Student: Which surface of the target does this nanobody cover?

Tutor: The target is a thioredoxin family protein from Actinomycetota. The site centers on the face of a helix, with both charged and nonpolar side chains, and continues through a short loop into the neighboring strand. All structures and binding outcomes here are computed predictions, not measurements.

Student: Here is the target: MSTQVTIQYFDGCPSWTLALENLEAAAREVGVQLEVTEQLVETSEDAERLGFVGSPTILLGGTDPFAPSEPRPALACRLFETPRGPSGSPTVAQLVTALRSAQSTPSG

And the starting nanobody: EVQLVESGGGLVQAGGSLRLFCAASGFTHKHYRIAWLRQAPGKRREWVADIGYHGNAYYADSVKDRFTISRDNAKNTVSLQMNSLKPEDTAIYFCARVRPPKISLNGDDEGNYDYWGQGTQVTVSS

Predicted structure:
């Protein structure tokens, strides 16, 4: 069974490729196959329509496991809080936790 | 035109070392993952190792701690350093691009790869 993932990105922020690679490491650790869709966000209007809070945004089954409590749509680079400080990508460990949570929470 | 070309194969004594190279060209996007697979006589092709653009590397249990995969993105090359070689490492070694945007757990599934090199022979004598 594959997990559906969307990676939304803005073309000026290269960290999304690191996020994809960290996601692959997390998928291997969890033992899940992923089907990944890469979605380019080109305009501020698209960012607002999508609720895009910055590049990259990782959607697991349509849900951002790292969503900020007060999301503000922006065509911008995103920072994730990690144990080593702010980063352009969640850590592998953070993605493992997110993937495991997504698998244990069937949409209803 | 997309091409993958292996080199560095040869004959080596058991316990020896060999370094394989995979030169990649013609790819339109840069965040591709490259794998090494091998096929021994009479056996199915098996996954050996793979590496992502940012350097995350994974290994089959049979080669873990003996083989090291690395990449030089400036030269568009991936290499496989093979140490402590055993006769059972004798095979044709292929480099292949992992089909994006798919992340699969079964490295032996040849449907996971969209481009293949022609292979390079590694022979480990006892």
């Amino acid at each position: 069974m594959s997990t559906q993932v969307t990676i939304q990105y803005f073309d000026g922020c290269p960290s999304w490729t690191l996020a994809l690679e960290n996601l692959e490491a997390a998928a291997r650790e969890v033992g899940v196959q992923l089907e990944v869709t890469e979605q380019l966000v080109e305009t501020s209007e698209d960012a607002e329509r999508l609720g895009f809070v910055g590049s990259p945004t990782i959607l697991l089954g349509g849900t951002d496991p790292f969503a900020p409590s007060e999301p503000r749509p922006a065509l911008a680079c995103r920072l994730f809080e990690t144990p080593r400080g702010p980063s352009g990508s969640p850590t592998v460990a953070q993605l493992v936790t997110a993937l495991r949570s997504a698998q244990s929470t069937p949409s209803g | 035109e997309v091409q993958l070309v292996e080199s560095g194969g040869g004959l080596v004594q058991a316990g020896g070392s060999l370094r394989l190279f995979c030169a990649a060209s013609g790819f339109t996007h840069k965040h591709y993952r490259i794998a090494w697979l091998r096929q021994a006589p009479g056996k199915r092709r098996e996954w050996v190792a793979d590496i992502g653009y940012h350097g995350n590397a994974y290994y089959a249990d049979s080669v873990k701690d003996r083989f090291t995969i690395s990449r030089d993105n400036a030269k568009n090359t991936v290499s496989l350093q093979m140490n402590s070689l055993k006769p059972e490492d004798t095979a044709i070694y292929f480099c292949a691009r992992v089909r994006p945007p798919k992340i699969s757990l079964n490295g032996d599934d040849e449907g996971n790869y969209d481009y293949w090199g022609q292979g390079t022979q590694v022979t480990v004598s006892s």

Numbering runs sequentially along each chain, not by an antibody scheme. What happens on changing the binder's aspartate 50 to alanine and proline 101 to glutamate?

Tutor: Asp50 is in CDR2 and Pro101 in CDR3, two of the binding loops. Their contacts are unknown because the starting design has no reliable placement on the target. Computed binding goes down. The variant cannot be placed either, so contacts offer no explanation. The start remains our reference, the best design so far, on which each variant is built.

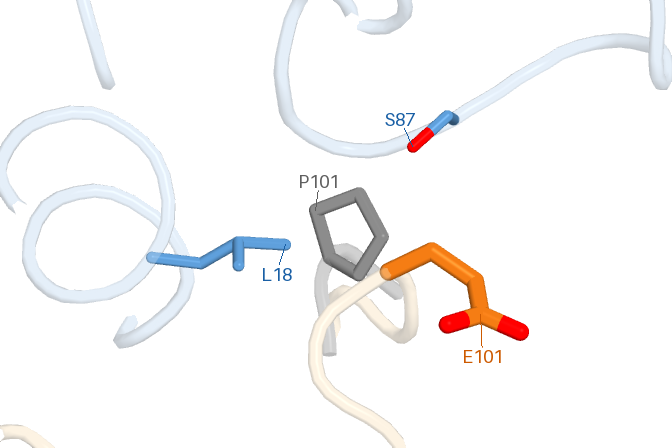
Proline 101 to glutamate near target Leu18 and Ser87, with the old binder laid onto the new pose (old side chain gray, new orange, target blue). Only one of the repeated predictions is pictured each time, with dashes for its possible hydrogen bonds; the text counts only contacts that most of the models share.

Student: What about histidine 54 to lysine?

Tutor: This CDR2 histidine likewise has no assignable partners. The calculation disfavors the substitution, and with the placement still uncertain, the reason is unclear.

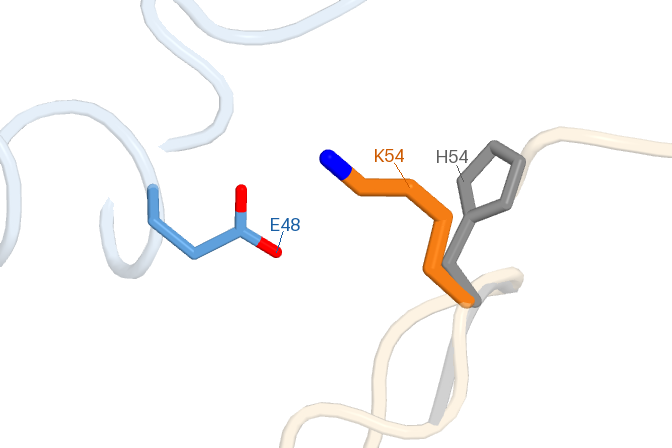
Histidine 54 to lysine near target Glu48, with the old binder laid onto the new pose.

Student: And proline 101 to glycine?

Tutor: Again, the proline's contacts are unknown. Predicted binding is greatly improved, and this becomes the reference. A well-defined complex appears, with a hydrogen bond between the backbones of Gly101 and target Val36. Proline is rigid and lacks an amide hydrogen, so glycine plausibly lets CDR3 align with the target strand. Glutamate brought no such benefit, though it came paired with another substitution.

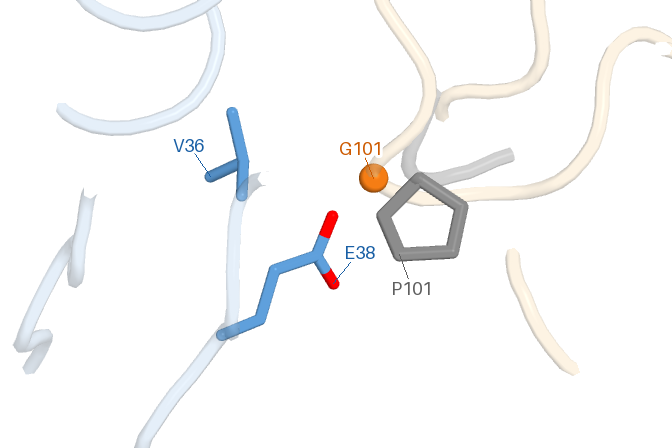
Proline 101 to glycine, with target Val36 and Glu38.

Student: Suppose we change tyrosine 58 to leucine and leucine 105 to serine?

Tutor: Tyr58 in CDR2 rests against target Arg28, while Leu105 in CDR3 covers target Gly31, Val32 and Gln33. The pair underperforms in silico. Leu58 still meets Arg28, but Ser105 reaches only Gly31. Lost nonpolar coverage may outweigh the new contacts of binder Arg33 with target Glu24 and binder Ser104 with target Arg28, though neither substitution is isolated.

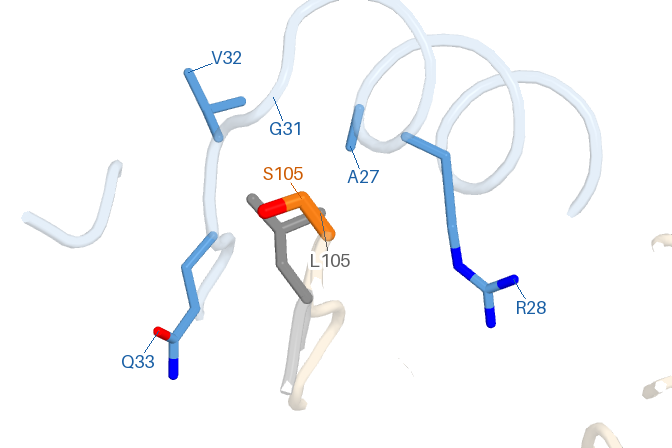
Leucine 105 to serine, with target Arg28, Gly31, Val32 and Gln33.

Student: How about histidine 54 to tyrosine with asparagine 56 to tyrosine?

Tutor: His54 now lies against target Thr17, Leu18 and Glu21 and hydrogen bonds with each. Its CDR2 neighbor Asn56 also bonds to Glu21. Computed binding drops sharply, and no dependable complex remains. Two large rings may crowd the turn surrounding that glutamate.

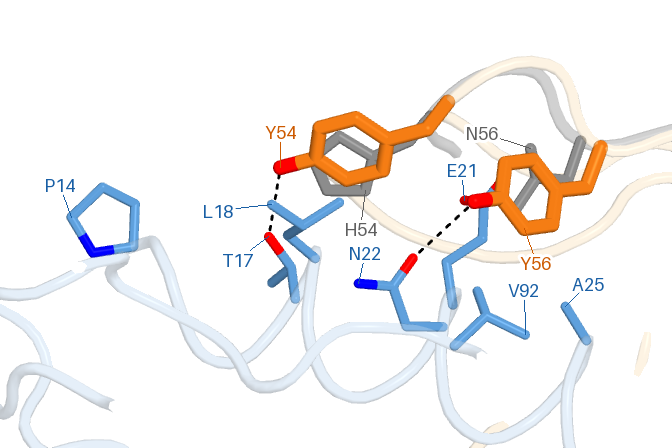
Histidine 54 and asparagine 56 each to tyrosine, with target Thr17, Leu18 and Glu21.

Student: What does glycine 52 to serine do?

Tutor: Gly52 in CDR2 only grazes target Glu21. Predicted binding is greatly reduced, and the binder's placement becomes uncertain. Since even serine is costly, this position probably has no room for a side chain or needs a backbone shape that suits glycine.

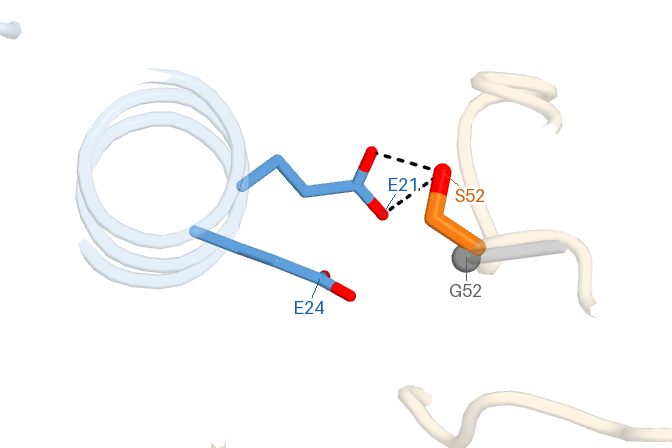
Glycine 52 to serine, with target Glu21 and Glu24.

Student: And histidine 54 to tyrosine with tyrosine 58 to phenylalanine?

Tutor: His54 engages target Thr17, Leu18 and Glu21, and Tyr58 leans on target Arg28. Predicted binding is essentially unchanged, so the reference stays. Tyr54 keeps most of the histidine's contacts but loses the bond to the Leu18 backbone, while Phe58 adds target Ala25. Binder His31 lets go of target Trp16 and Glu38. Gains and losses may cancel. Because tyrosine can fit at 54, the earlier double-tyrosine result more likely involves position 56.

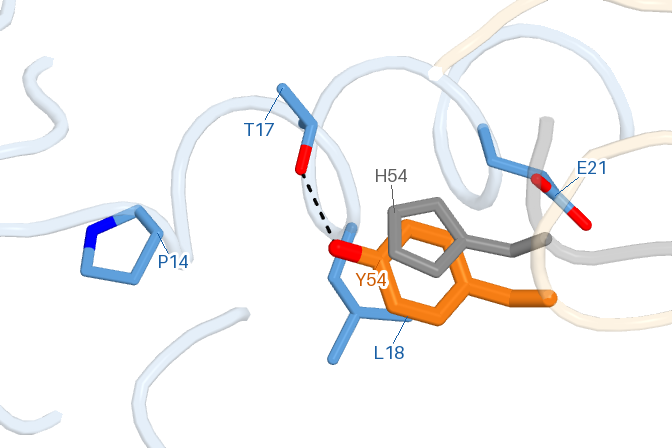
Histidine 54 to tyrosine, with target Pro14, Thr17, Leu18 and Glu21.

Student: What about tyrosine 53 to threonine with tyrosine 58 to phenylalanine?

Tutor: Tyr53 in CDR2 bonds to target Glu21 through its backbone, and Tyr58 contacts target Arg28. This variant outperforms the reference in silico, so both substitutions carry forward. Thr53 keeps the backbone bond, and Phe58 touches both Ala25 and Arg28. In CDR1, His31 trades target Trp16 and Glu38 for Leu20, Glu21 and a hydrogen bond to Glu24. Together these suggest a closer fit along the helix.

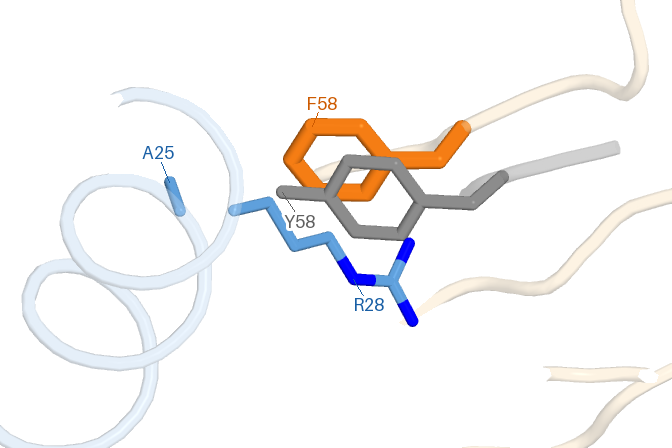
Tyrosine 58 to phenylalanine, with target Ala25 and Arg28.

Student: What if we change only phenylalanine 58 to tyrosine?

Tutor: Phe58 spans target Ala25 and Arg28. With the hydroxyl restored, computed binding goes down. The Ala25 contact disappears, suggesting that a plain ring better suits alanine's methyl group. This isolates a benefit of Phe58, which stays, but leaves the contribution of Thr53 open.

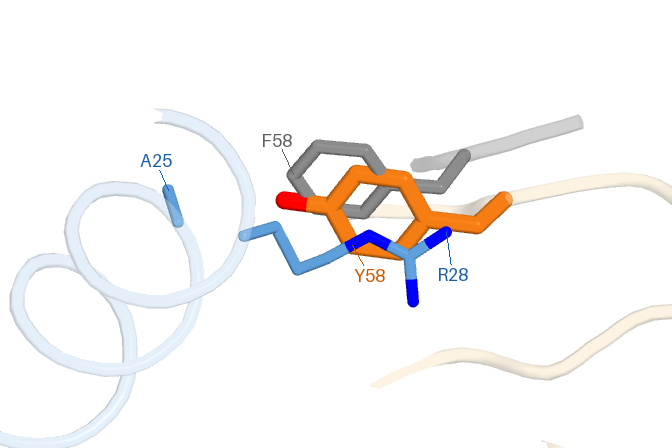
Phenylalanine 58 to tyrosine, with target Ala25 and Arg28.

Student: How do histidine 31 to lysine and histidine 54 to serine fare?

Tutor: His31 lies along target Thr17, Leu20, Glu21 and Glu24, and His54 covers Thr17, Leu18 and Glu21. The calculation strongly disfavors the pair and gives no trustworthy arrangement. A flexible lysine and a short serine probably cannot replace rings that both pack and hydrogen bond, but either could dominate the loss.

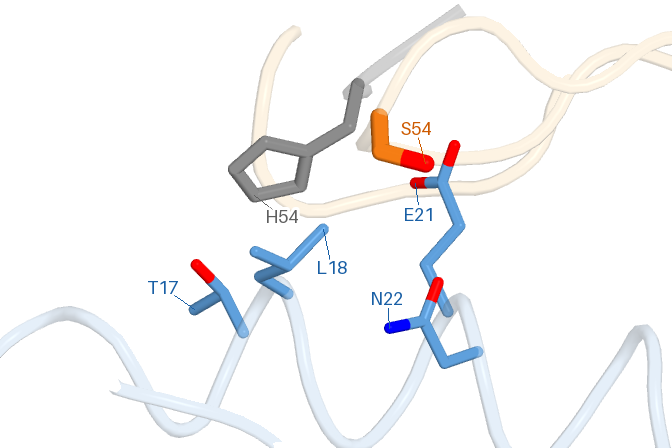
Histidine 54 to serine near target Thr17, Leu18 and Glu21, with the variant laid onto the earlier design's pose.

Student: And histidine 29 to lysine?

Tutor: His29 in CDR1 just brushes target Glu38. Predicted binding stays about level, and the substitution is not kept. Lys29 forms a salt bridge with Glu38, but binder His31 shifts from target Glu21 and Glu24 toward Trp16. The new charge pair may merely offset those lost helix contacts.

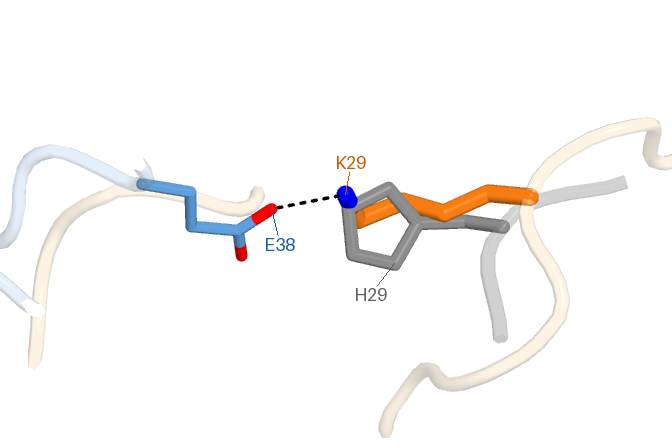
Histidine 29 to lysine, with target Glu38.

Student: What comes of aspartate 50 to glutamate with glycine 101 to isoleucine?

Tutor: Asp50 makes a salt bridge with target Arg28, and Gly101 pairs with the backbone of target Val36. Computed binding falls steeply, leaving no clear docking position. Glutamate keeps the charge but may overreach, and branched isoleucine may obstruct strand pairing. Their effects cannot be separated here.

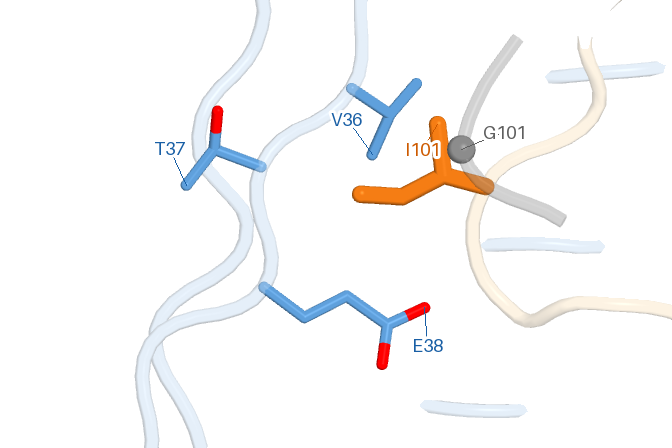
Glycine 101 to isoleucine, with target Val36, Thr37 and Glu38.

Student: What about glycine 52 to arginine with threonine 53 to asparagine?

Tutor: Both sit by target Glu21, Gly52 touching lightly and Thr53 bonding through its backbone. The variant badly underperforms in silico and cannot be reliably placed. Given the serine result, arginine at 52 is the likelier cause, although Asn53 may contribute.

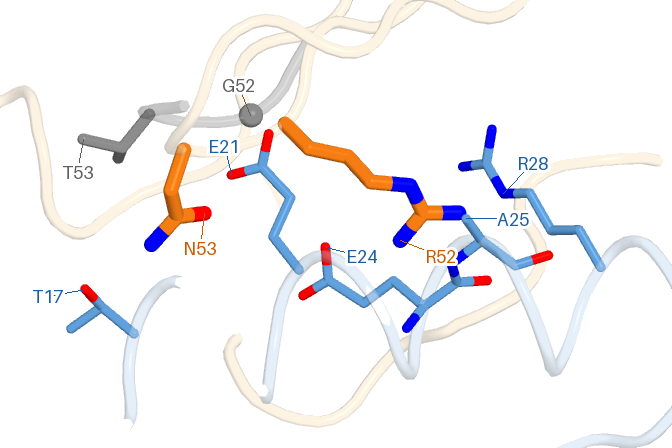
Glycine 52 to arginine and threonine 53 to asparagine near target Glu21, Glu24 and Arg28, with the variant laid onto the earlier design's pose.

Student: And arginine 33 to threonine?

Tutor: Arg33 in CDR1 lies against target Glu24 and forms a salt bridge with it, while sitting near the like charge of target Arg28. Predicted binding is much reduced. Thr33 still hydrogen bonds to Glu24, but the salt bridge is gone, as is the packing of binder His31 against that glutamate. The attraction apparently matters more than any repulsion from Arg28.

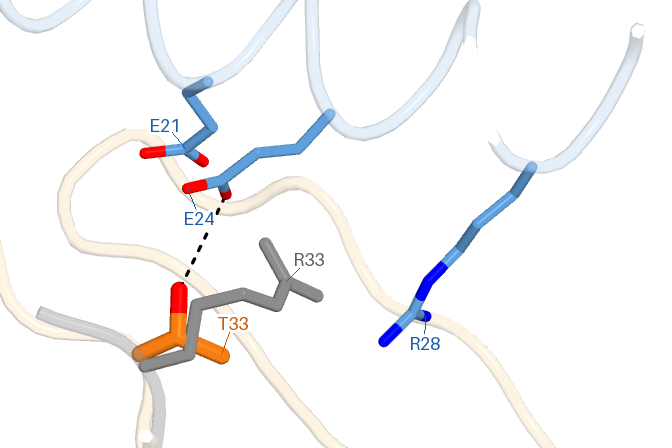
Arginine 33 to threonine, with target Glu21, Glu24 and Arg28.

Student: How about isoleucine 103 to valine with glycine 107 to tyrosine?

Tutor: Both are in CDR3. Ile103 touches target Glu24, Leu34 and Val36 and pairs with the Leu34 backbone, while Gly107 has no consistent partner. Computed binding goes up, making this the reference. Val103 gives up Val36 but keeps the rest, and Tyr107 lies against target Arg28 and hydrogen bonds to it. Aromatic rings suit arginine's flat charged group, a plausible source of the gain, though neither substitution is tested alone.

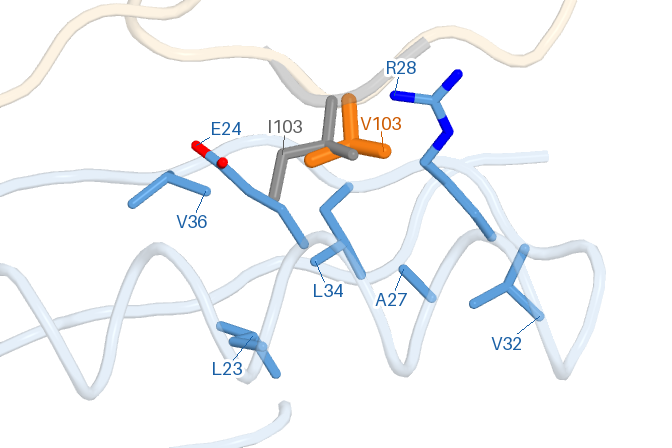
Isoleucine 103 to valine, with target Glu24, Leu34 and Val36.

Student: What follows from glycine 52 to leucine with leucine 105 to threonine?

Tutor: Gly52 skims target Glu21, and Leu105 now covers target Arg28, Gly31, Val32 and Gln33. This pair is heavily disfavored by the calculation, with no well-defined complex. That fits a need for glycine at 52, and the smaller, more polar threonine may also cover the target loop poorly.

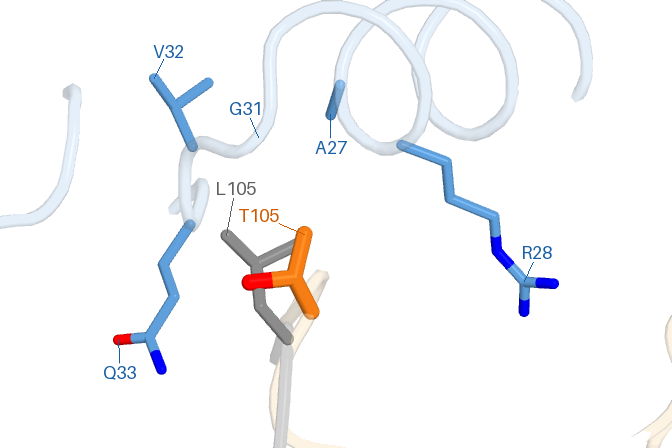
Leucine 105 to threonine, with target Arg28, Gly31, Val32 and Gln33.

Student: And histidine 54 to leucine with valine 103 to isoleucine?

Tutor: His54 bonds with target Thr17, Leu18 and Glu21, while Val103 meets target Glu24 and Leu34. Computed binding goes far down, and the placement is no longer credible. Isoleucine fit at 103 in earlier references, albeit without Tyr107, so suspicion falls mainly on Leu54, whose side chain cannot hydrogen bond as histidine and tyrosine do.

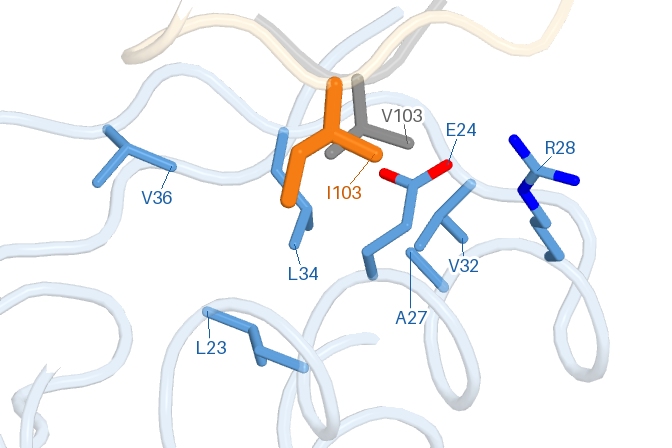
Valine 103 to isoleucine, with target Glu24, Leu34 and Val36.

Student: What about glycine 52 to histidine with histidine 54 to arginine?

Tutor: Gly52 sits at the edge of target Glu21, which His54 contacts along with Thr17 and Leu18. Predicted binding is sharply reduced, and no new contacts can be trusted. Bulk at 52 could explain this alone, though a long, charged arginine may also substitute poorly for the ring at 54.

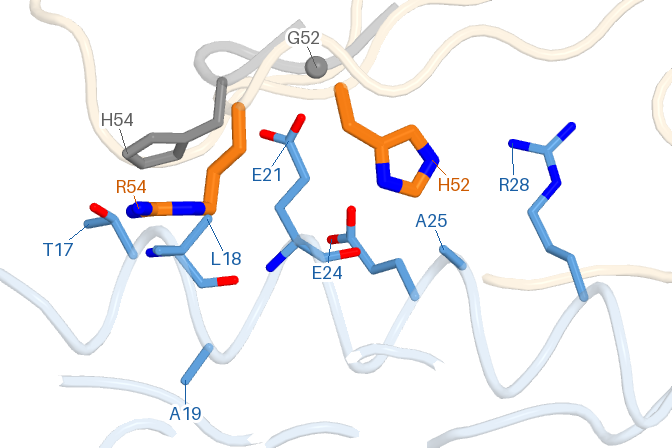
Glycine 52 to histidine and histidine 54 to arginine, with target Thr17, Leu18, Glu21 and Glu24.

Student: Which design ranks highest overall?

Tutor: The one combining tyrosine 53 to threonine, tyrosine 58 to phenylalanine, proline 101 to glycine, isoleucine 103 to valine and glycine 107 to tyrosine. Its predicted binding is far better than the start's, and its interface is modeled with confidence.

Its sequence is: EVQLVESGGGLVQAGGSLRLFCAASGFTHKHYRIAWLRQAPGKRREWVADIGTHGNAFYADSVKDRFTISRDNAKNTVSLQMNSLKPEDTAIYFCARVRPGKVSLNYDDEGNYDYWGQGTQVTVSS

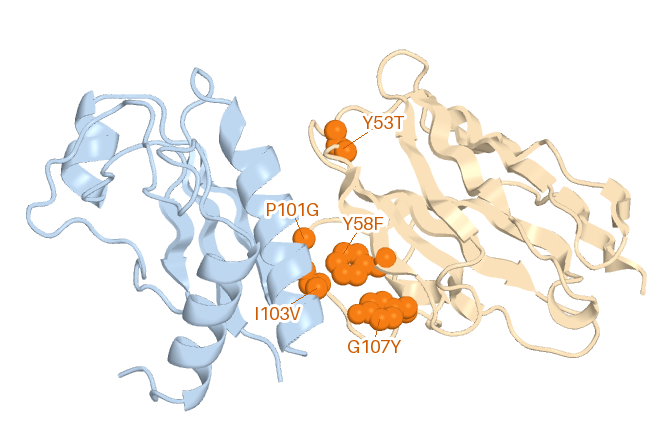
The whole final complex, with the target pale blue, the binder pale orange and side chains that differ from the start as orange spheres.

Student: So what does this target want from a binder?

Tutor: Along the helix, the predictions favor a CDR2 turn whose backbone, from position 53 to 56, hydrogen bonds to target Glu21, with glycine at 52 and a hydrogen-bonding ring at 54. Binder His31 adds packing nearby. They also favor matched charges, binder Arg33 against target Glu24 and binder Asp50 against target Arg28. The binder's aromatic Phe58 and Tyr107 both meet that arginine, with Phe58 also reaching target Ala25.

Along the strand, they favor backbone pairing, binder Gly101 with target Val36 and binder Val103 with target Leu34, plus a nonpolar leucine at 105 over the target loop.

They argue against a side chain at 52, proline at 101, a hydroxyl on the ring at 58 and losing the positive charge at 33. Less certainly, because the evidence comes from paired substitutions, they disfavor bulk at 56 or 101, replacing Asp50 or His31, and small polar residues at 105.